The starting design is a 92-residue helical minibinder against DmpK, an auxiliary component of phenol 2-monooxygenase from Pseudomonas sp.

Target sequence: TVTNTPTPTFDQLTRYIRVRSEPEAKFVEFDFAIGHPELFVELVLPQDAFVKFCQHNRVVAMDEAMAKAVDDDMVKWRFGDVGRRLPKDPG

Starting design: SNYLEKVLREFERKSFPPGGKLSKRQERRLRRIGRRILRKIDRRAKKLLDSEEEYQEALNAYMEFMIQVVAIAKEEPDEDLDELIAEMAREN

Predicted complex (target, then binder):
């Protein structure tokens, strides 16, 4: 039974994080997306700033399936790239 | 686009007010990095989002986030800030 269908504003959307740097790196390199994991920016913050930022924004880490879907989508948009830059068989 | 240019000007105005603590070189590099990131979002948002309203809300949200990222960077000592800028530039 459908009773209410609230319309979320952009600031209420899920905020996704994907860390790319090594755990010990002085600066954290990460992808940040709002609402759509494919709509991401590549950012860098110091470790302590990154931790505080993640807590404040209540970010959700991308799981492996989501990250793969994002990576596959990026391949489709890279005209001229050779396939050897992409995993052919991750298993 | 016209809206992207408004967002870029607002990002720059808020992030780099006259008389700030950044050196001219640091400011120029951060300005270039922030503009490049927002241009990437502009291109992707146009392809992924269906309405002008949703597109503009997305650009505004990422702009506000970039203003915060620059503010965080400004708190770093100069040695660490130059290194952070270099890493940001490498990523973008």
């Amino acid at each position: 039974t459908v009773t209410n269908t609230p319309t979320p504003t952009f600031d209420q959307l899920t905020r996704y994080i994907r860390v790319r740097s090594e755990p010990e790196a002085k600066f954290v390199e990460f992808d940040f997306a709002i609402g759509h994991p494919e709509l991401f920016v590549e950012l860098v913050l110091p470790q302590d700033a990154f931790v505080k930022f993640c807590q404040h924004n209540r970010v959700v880490a991308m799981d492996e399936a989501m990250a793969k879907a994002v990576d596959d989508d990026m391949v489709k948009w890279r005209f001229g790239d050779v396939g050897r830059r992409l995993p052919k068989d991750p298993g | 686009s016209n809206y992207l240019e408004k967002v870029l000007r607002e990002f720059e105005r808020k992030s780099f007010p006259p008389g700030g603590k950044l050196s001219k070189r640091q400011e120029r590099r951060l300005r270039r990095i922030g503009r490049r990131i927002l241009r990437k979002i502009d291109r992707r948002a146009k392809k992924l989002l269906d309405s002008e309203e949703e597109y503009q809300e997305a650009l505004n949200a990422y702009m506000e986030f970039m203003i915060q990222v620059v503010a965080i960077a400004k708190e770093e000592p100069d040695e660490d800030l130059d290194e952070l800028i270099a890493e940001m530039a490498r990523e973008n």

The binder's second helix lies against target Leu39, Val41 and Trp77. Its third covers target Phe10, Phe32 and Phe53, and its fourth rests on target Phe27 and Val44. All structures and binding effects here are predictions, and experiments might show otherwise.

## Variant 1

Binder Ala45 rests against target Leu39. What does Ala45Ile do?

Result: The swap is predicted to boost binding and is kept. Isoleucine only grazes target Leu39, so its own contacts don't explain the gain. Elsewhere, binder Gln68 gains a hydrogen bond to target Asn57.

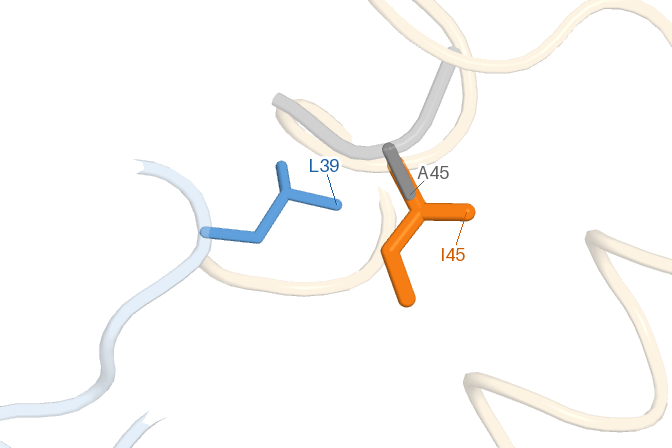
Ala45Ile beside target Leu39, with the old side chain gray, the new one orange and target residues blue. Dashes in these pictures mark polar contacts in a single prediction; the description keeps to bonds found in a majority of the models.

## Variant 2

Binder Arg44 hydrogen-bonds to the backbone of target Phe40, Leu48 touches target Leu39 and Leu86, and Ile72 meets target Leu45, Ala49 and Phe53. How do Arg44Lys, Leu48Tyr and Ile72Leu fare?

Result: Computed to be slightly favorable, all three are carried forward. Lys44 keeps the backbone bond, Leu72 covers a similar patch, and Tyr48 adds a hydrogen bond to target Asp73, which may contribute.

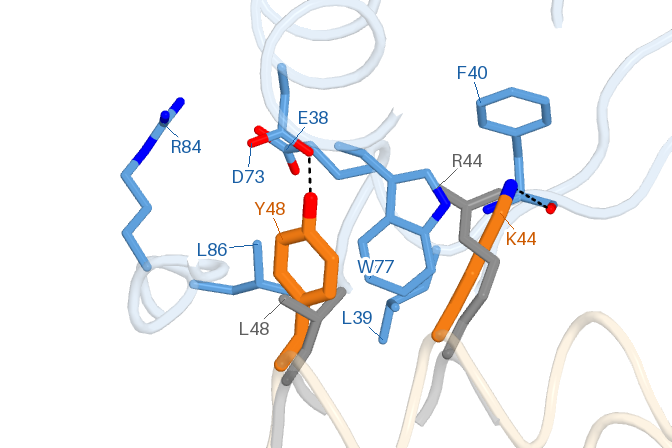
Leu48Tyr and Arg44Lys near target Leu39, Phe40, Asp73 and Trp77.

## Variant 3

Binder Ala58 touches target Phe10, Phe65 sits among target residues including Phe32 and Phe53, and Met88 meets target Val44. What follows from Ala58Ile, Phe65Trp and Met88Leu?

Result: They are predicted to diminish binding greatly and are dropped. Ile58 shifts to target Leu13, while Trp65 reaches target Phe30, Val41 and Leu43. Extra bulk may displace the third helix.

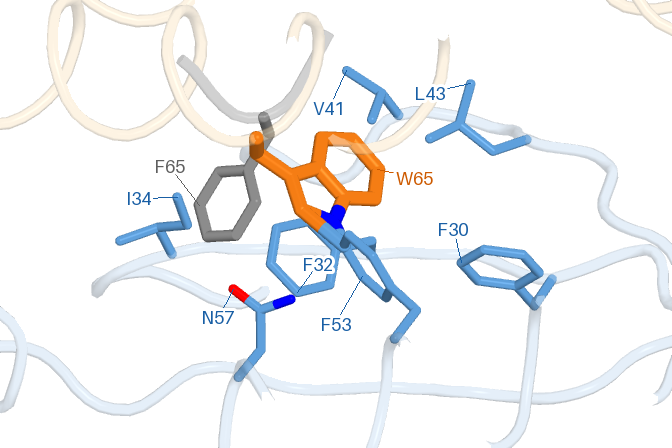
Phe65Trp among target Phe30, Phe32, Leu43 and Phe53.

## Variant 4

Binder Lys44 bonds to the target backbone, Asp80 pairs with target Lys26, and Glu91 lies near target Glu29 and Glu42. What about Lys44Trp, Asp80Phe and Glu91Arg?

Result: Predicted binding hardly changes, and the best design so far stands. Arg91 forms salt bridges with target Glu29 and Asp31, but the backbone bond and the pairing with target Lys26 disappear.

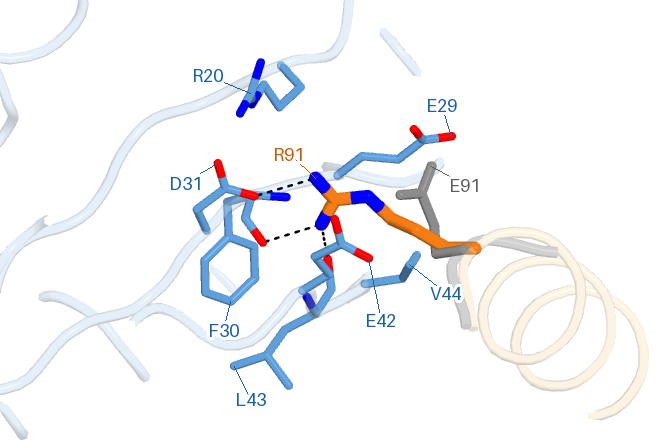
Glu91Arg near target Arg20, Glu29 and Asp31.

## Variant 5

Binder Ala58 contacts target Phe10, Gln68 touches target Phe53 and bonds to target Asn57, and Glu87 lies on target Phe27. How do Ala58Arg, Gln68Leu and Glu87Phe compare?

Result: This set is computed to be unfavorable and is discarded, although Arg58 adds hydrogen bonds and Phe87 reaches target Val44. Leucine cannot bond to target Asn57, and arginine may crowd a site suited to alanine.

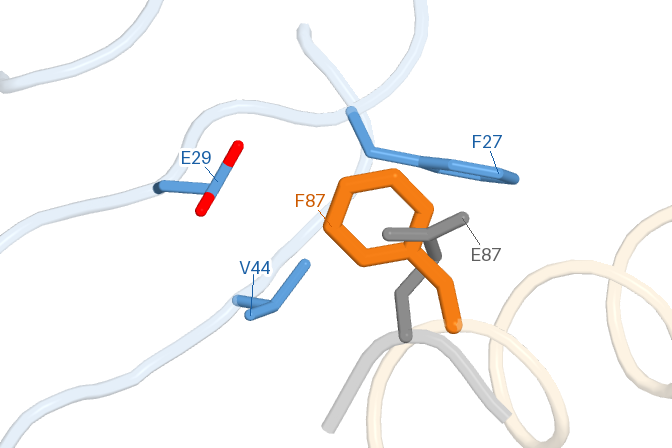
Glu87Phe beside target Phe27, Glu29 and Val44.

## Variant 6

Binder Lys44 and Gln68 hydrogen-bond to target Phe40 and Asn57, respectively, while Met88 covers target Val44. What happens with Lys44Gln, Gln68Asn and Met88Trp?

Result: The swaps are predicted to diminish binding sharply, so none is kept. Gln44 loses the backbone bond, Asn68 holds target Asn57 but leaves target Phe53, and Trp88 scarcely reaches target Val44. Poorer packing may be responsible.

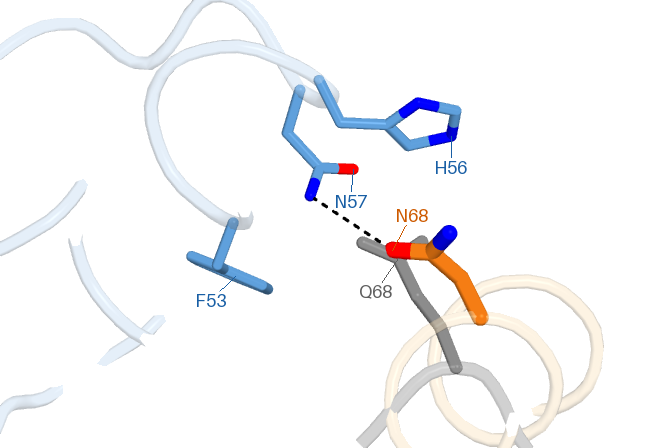
Gln68Asn with target Phe53, His56 and Asn57.

## Variant 7

Binder Ile37 and Ile41 touch target Val41, while Leu72 meets target Leu45, Lys52 and Phe53. What do Ile37Gln, Ile41Leu and Leu72Glu do?

Result: Together they are computed to be unfavorable and are left behind. Gln37 bonds to the backbone of target Glu42, but Glu72 loses target Lys52 and Phe53. A charge on this largely hydrophobic patch is plausibly costly.

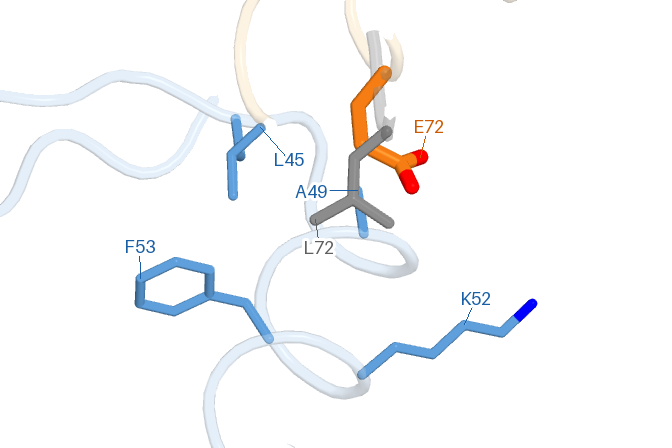
Leu72Glu near target Leu45, Ala49, Lys52 and Phe53.

## Variant 8

Binder Glu91 touches target Val44, close to the like charges of target Glu29 and Glu42. What is the effect of Glu91Asn?

Result: The swap is computed to be neutral and is not adopted. Asn91 retains only target Val44, suggesting that the repulsion costs little.

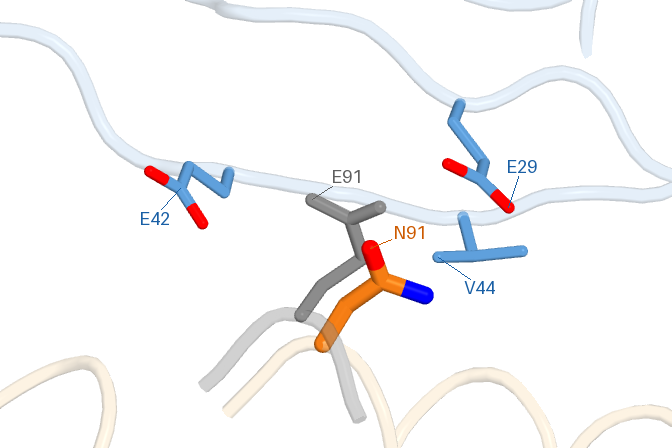
Glu91Asn beside target Glu29, Glu42 and Val44.

## Variant 9

Binder Ile37 contacts target Val41, and Glu87 and Glu91 both neighbor target Glu29. How do Ile37Gln, Glu87Ala and Glu91Asn fare?

Result: Predicted binding stays level, and nothing is carried forward. Gln37 bonds to the backbone of target Glu42, Ala87 still touches target Phe27, and Asn91 meets target Val44. These positions appear tolerant.

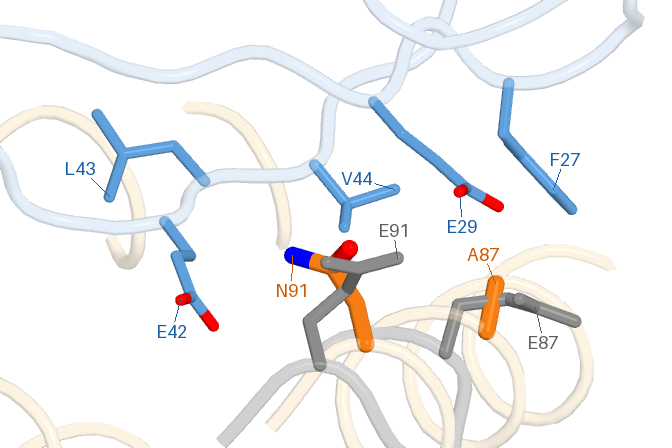
Glu91Asn and Glu87Ala near target Phe27, Glu29, Glu42 and Val44.

## Variant 10

Binder Ile41 lies against target Leu39 and Val41. What does Ile41Leu do alone?

Result: No real change in binding is predicted, so isoleucine stays. Leucine makes the same hydrophobic contacts. Together with variant 9, this points to Leu72Glu as the likely liability in variant 7.

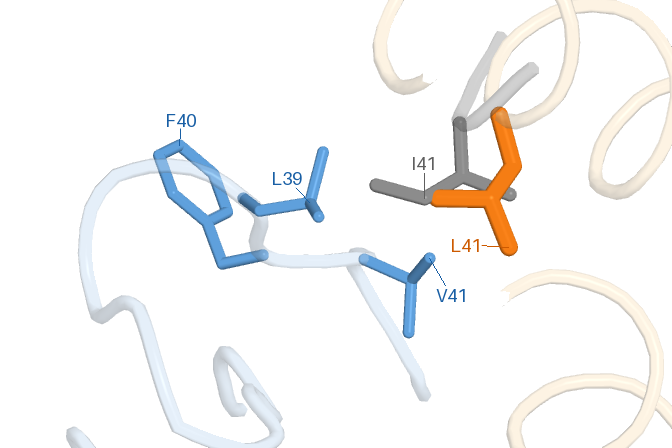
Ile41Leu with target Leu39, Phe40 and Val41.

## Variant 11

Binder Phe65 contacts target Arg15, Phe32, Ile34, Phe53 and Asn57, while Glu87 and Met88 touch target Phe27 and Val44, respectively. What about Phe65Asp, Glu87Met and Met88Glu?

Result: The combination is computed to be neutral and is set aside. Asp65 forms a salt bridge with target Arg15, and Glu88 bonds to the backbone of target Val44. Polar contacts may offset the lost ring.

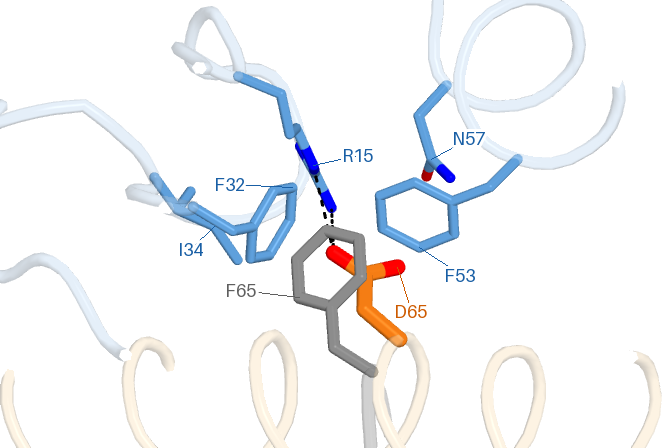
Phe65Asp among target Arg15, Phe32 and Phe53.

## Variant 12

Binder Glu91 faces the acidic target residues Glu29 and Glu42. What comes of reversing its charge with Glu91Arg alone?

Result: Binding is predicted to stay about the same, and the swap is not kept. Arginine pairs with target Glu29 and Asp31, but nearby target Arg20 and the cost of shedding water may cancel the benefit.

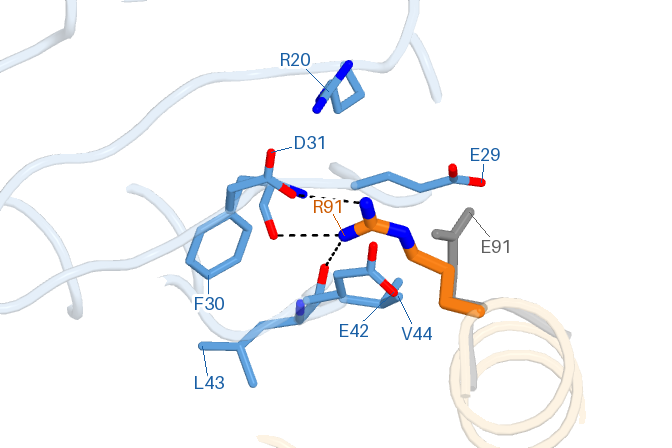
Glu91Arg with target Arg20, Glu29, Asp31 and Glu42.

## Variant 13

Binder Lys47 leans on target Trp77, Phe65 occupies the patch around target Phe32, and Glu91 touches target Glu29 and Val44. How do Lys47Arg, Phe65Ile and Glu91Asn compare?

Result: They are predicted to boost binding slightly, giving a new best design so far. Arg47 just brushes target Trp77, Ile65 retains target Phe32 and Phe53, and Asn91 keeps target Val44. Isoleucine may fit more easily, though no single swap can be credited.

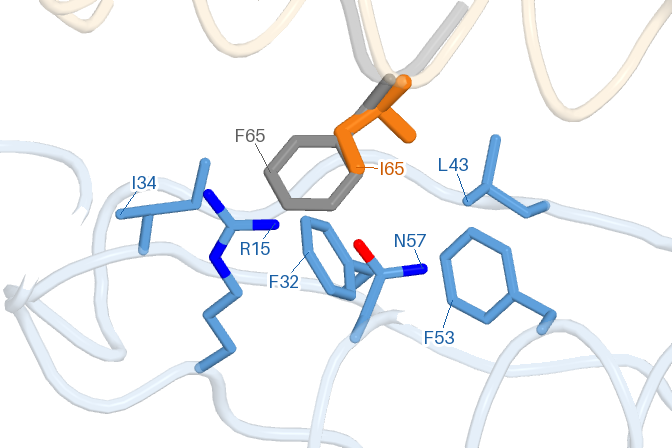
Phe65Ile near target Phe32, Ile34 and Phe53.

## Variant 14

Binder Tyr48 touches target Glu38 and Leu39 and bonds to target Asp73, whereas Glu64 and Ala71 make no lasting contact. What do Tyr48Ile, Glu64Gln and Ala71Arg do?

Result: The computed effect is negligible, and none is retained. Ile48 keeps target Leu39, and its backbone bonds to target Lys88 and Gly91, perhaps replacing the tyrosine's bond.

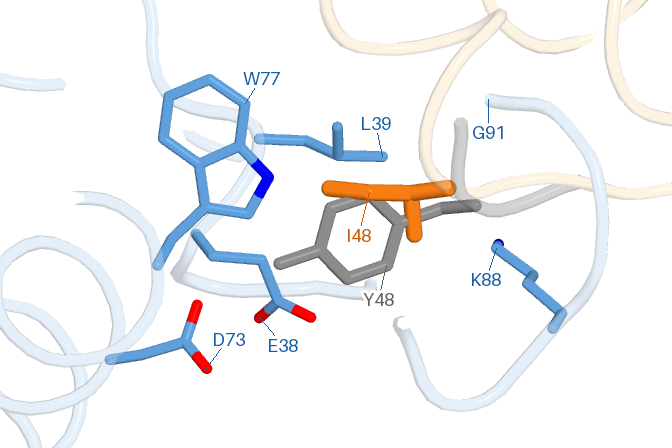
Tyr48Ile with target Leu39, Asp73, Lys88 and Gly91.

## Variant 15

Binder Ala61 sits against target Phe10. What happens with Ala61Val?

Result: Predicted binding holds steady, so alanine remains. Valine also reaches target Asp11 and Ile34, suggesting there is room here but little reward for filling it.

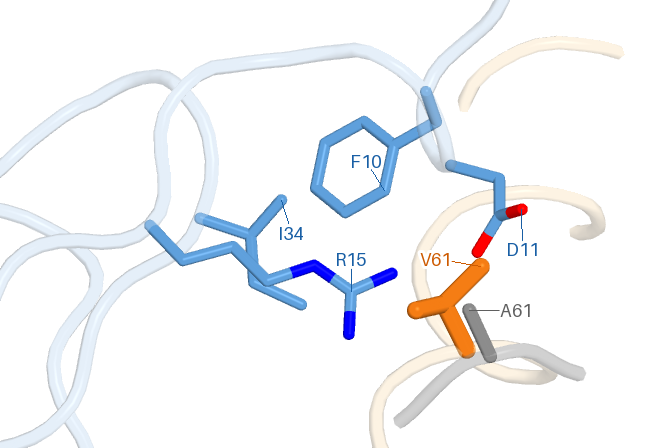
Ala61Val beside target Phe10, Asp11 and Ile34.

## Variant 16

Binder Tyr48 contacts target Glu38, Leu39 and Asp73, while Arg25 and Ala71 lack consistent target partners. How do Arg25Lys, Tyr48Lys and Ala71Arg fare?

Result: Computed to be neutral, these swaps are not adopted. Lys48 still touches target Leu39 and pairs with target Glu38, apparently trading one polar contact for another.

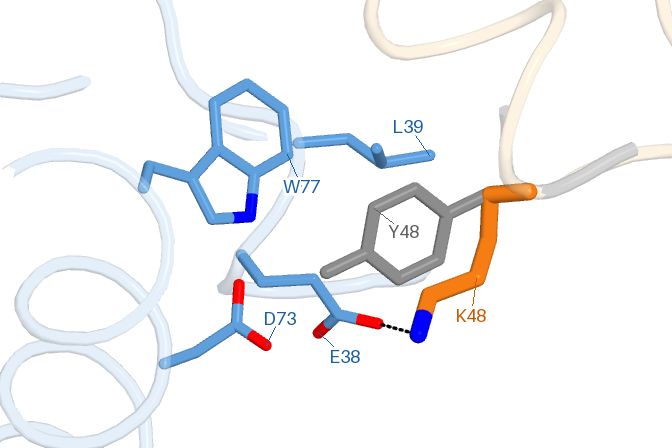
Tyr48Lys near target Glu38, Leu39 and Asp73.

## What the target wants

The best design overall is variant 13, predicted to bind far better than the start. It carries Arg44Lys, Ala45Ile, Lys47Arg, Leu48Tyr, Phe65Ile, Ile72Leu and Glu91Asn.

Final design: SNYLEKVLREFERKSFPPGGKLSKRQERRLRRIGRRILRKIDRKIKRYLDSEEEYQEALNAYMEIMIQVVALAKEEPDEDLDELIAEMARNN

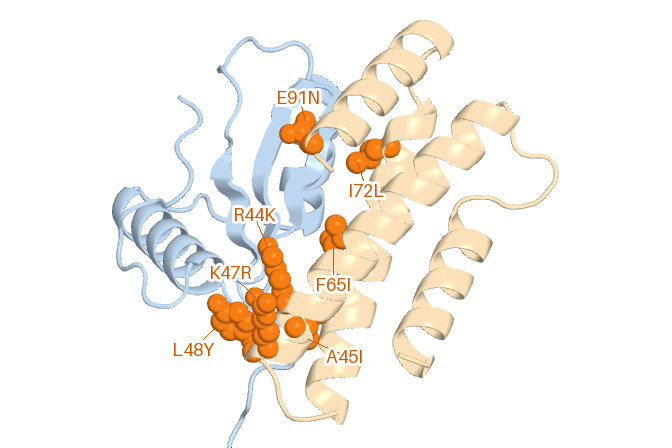
The final complex, with the target pale blue, the binder pale orange and side chains that differ from the start as orange spheres.

The predictions favor a mostly hydrophobic interface. Binder Ile41 and Tyr62 cover the region around target Leu39 and Val41, with Tyr62 also bonding to the target backbone. Binder Ile65, Val69 and Leu72 line target Phe53, while Leu84 and Met88 cover target Val44. At binder position 45, isoleucine is preferred to alanine despite little direct contact.

Polar contacts surround this core: binder Lys44 reaches the backbone of target Phe40, Tyr48 and Gln68 bond to target Asp73 and Asn57, and acidic side chains pair with target Lys26 and Lys52. Binder positions 48 and 91 accept varied chemistry, and extra salt bridges at 91 bring no predicted gain.

The predictions argue against glutamate at binder position 72 and, more tentatively, against enlarging Ala58, replacing Gln68, or placing tryptophan at 65 or 88. Each of these appears only alongside other swaps, so its individual cost is uncertain.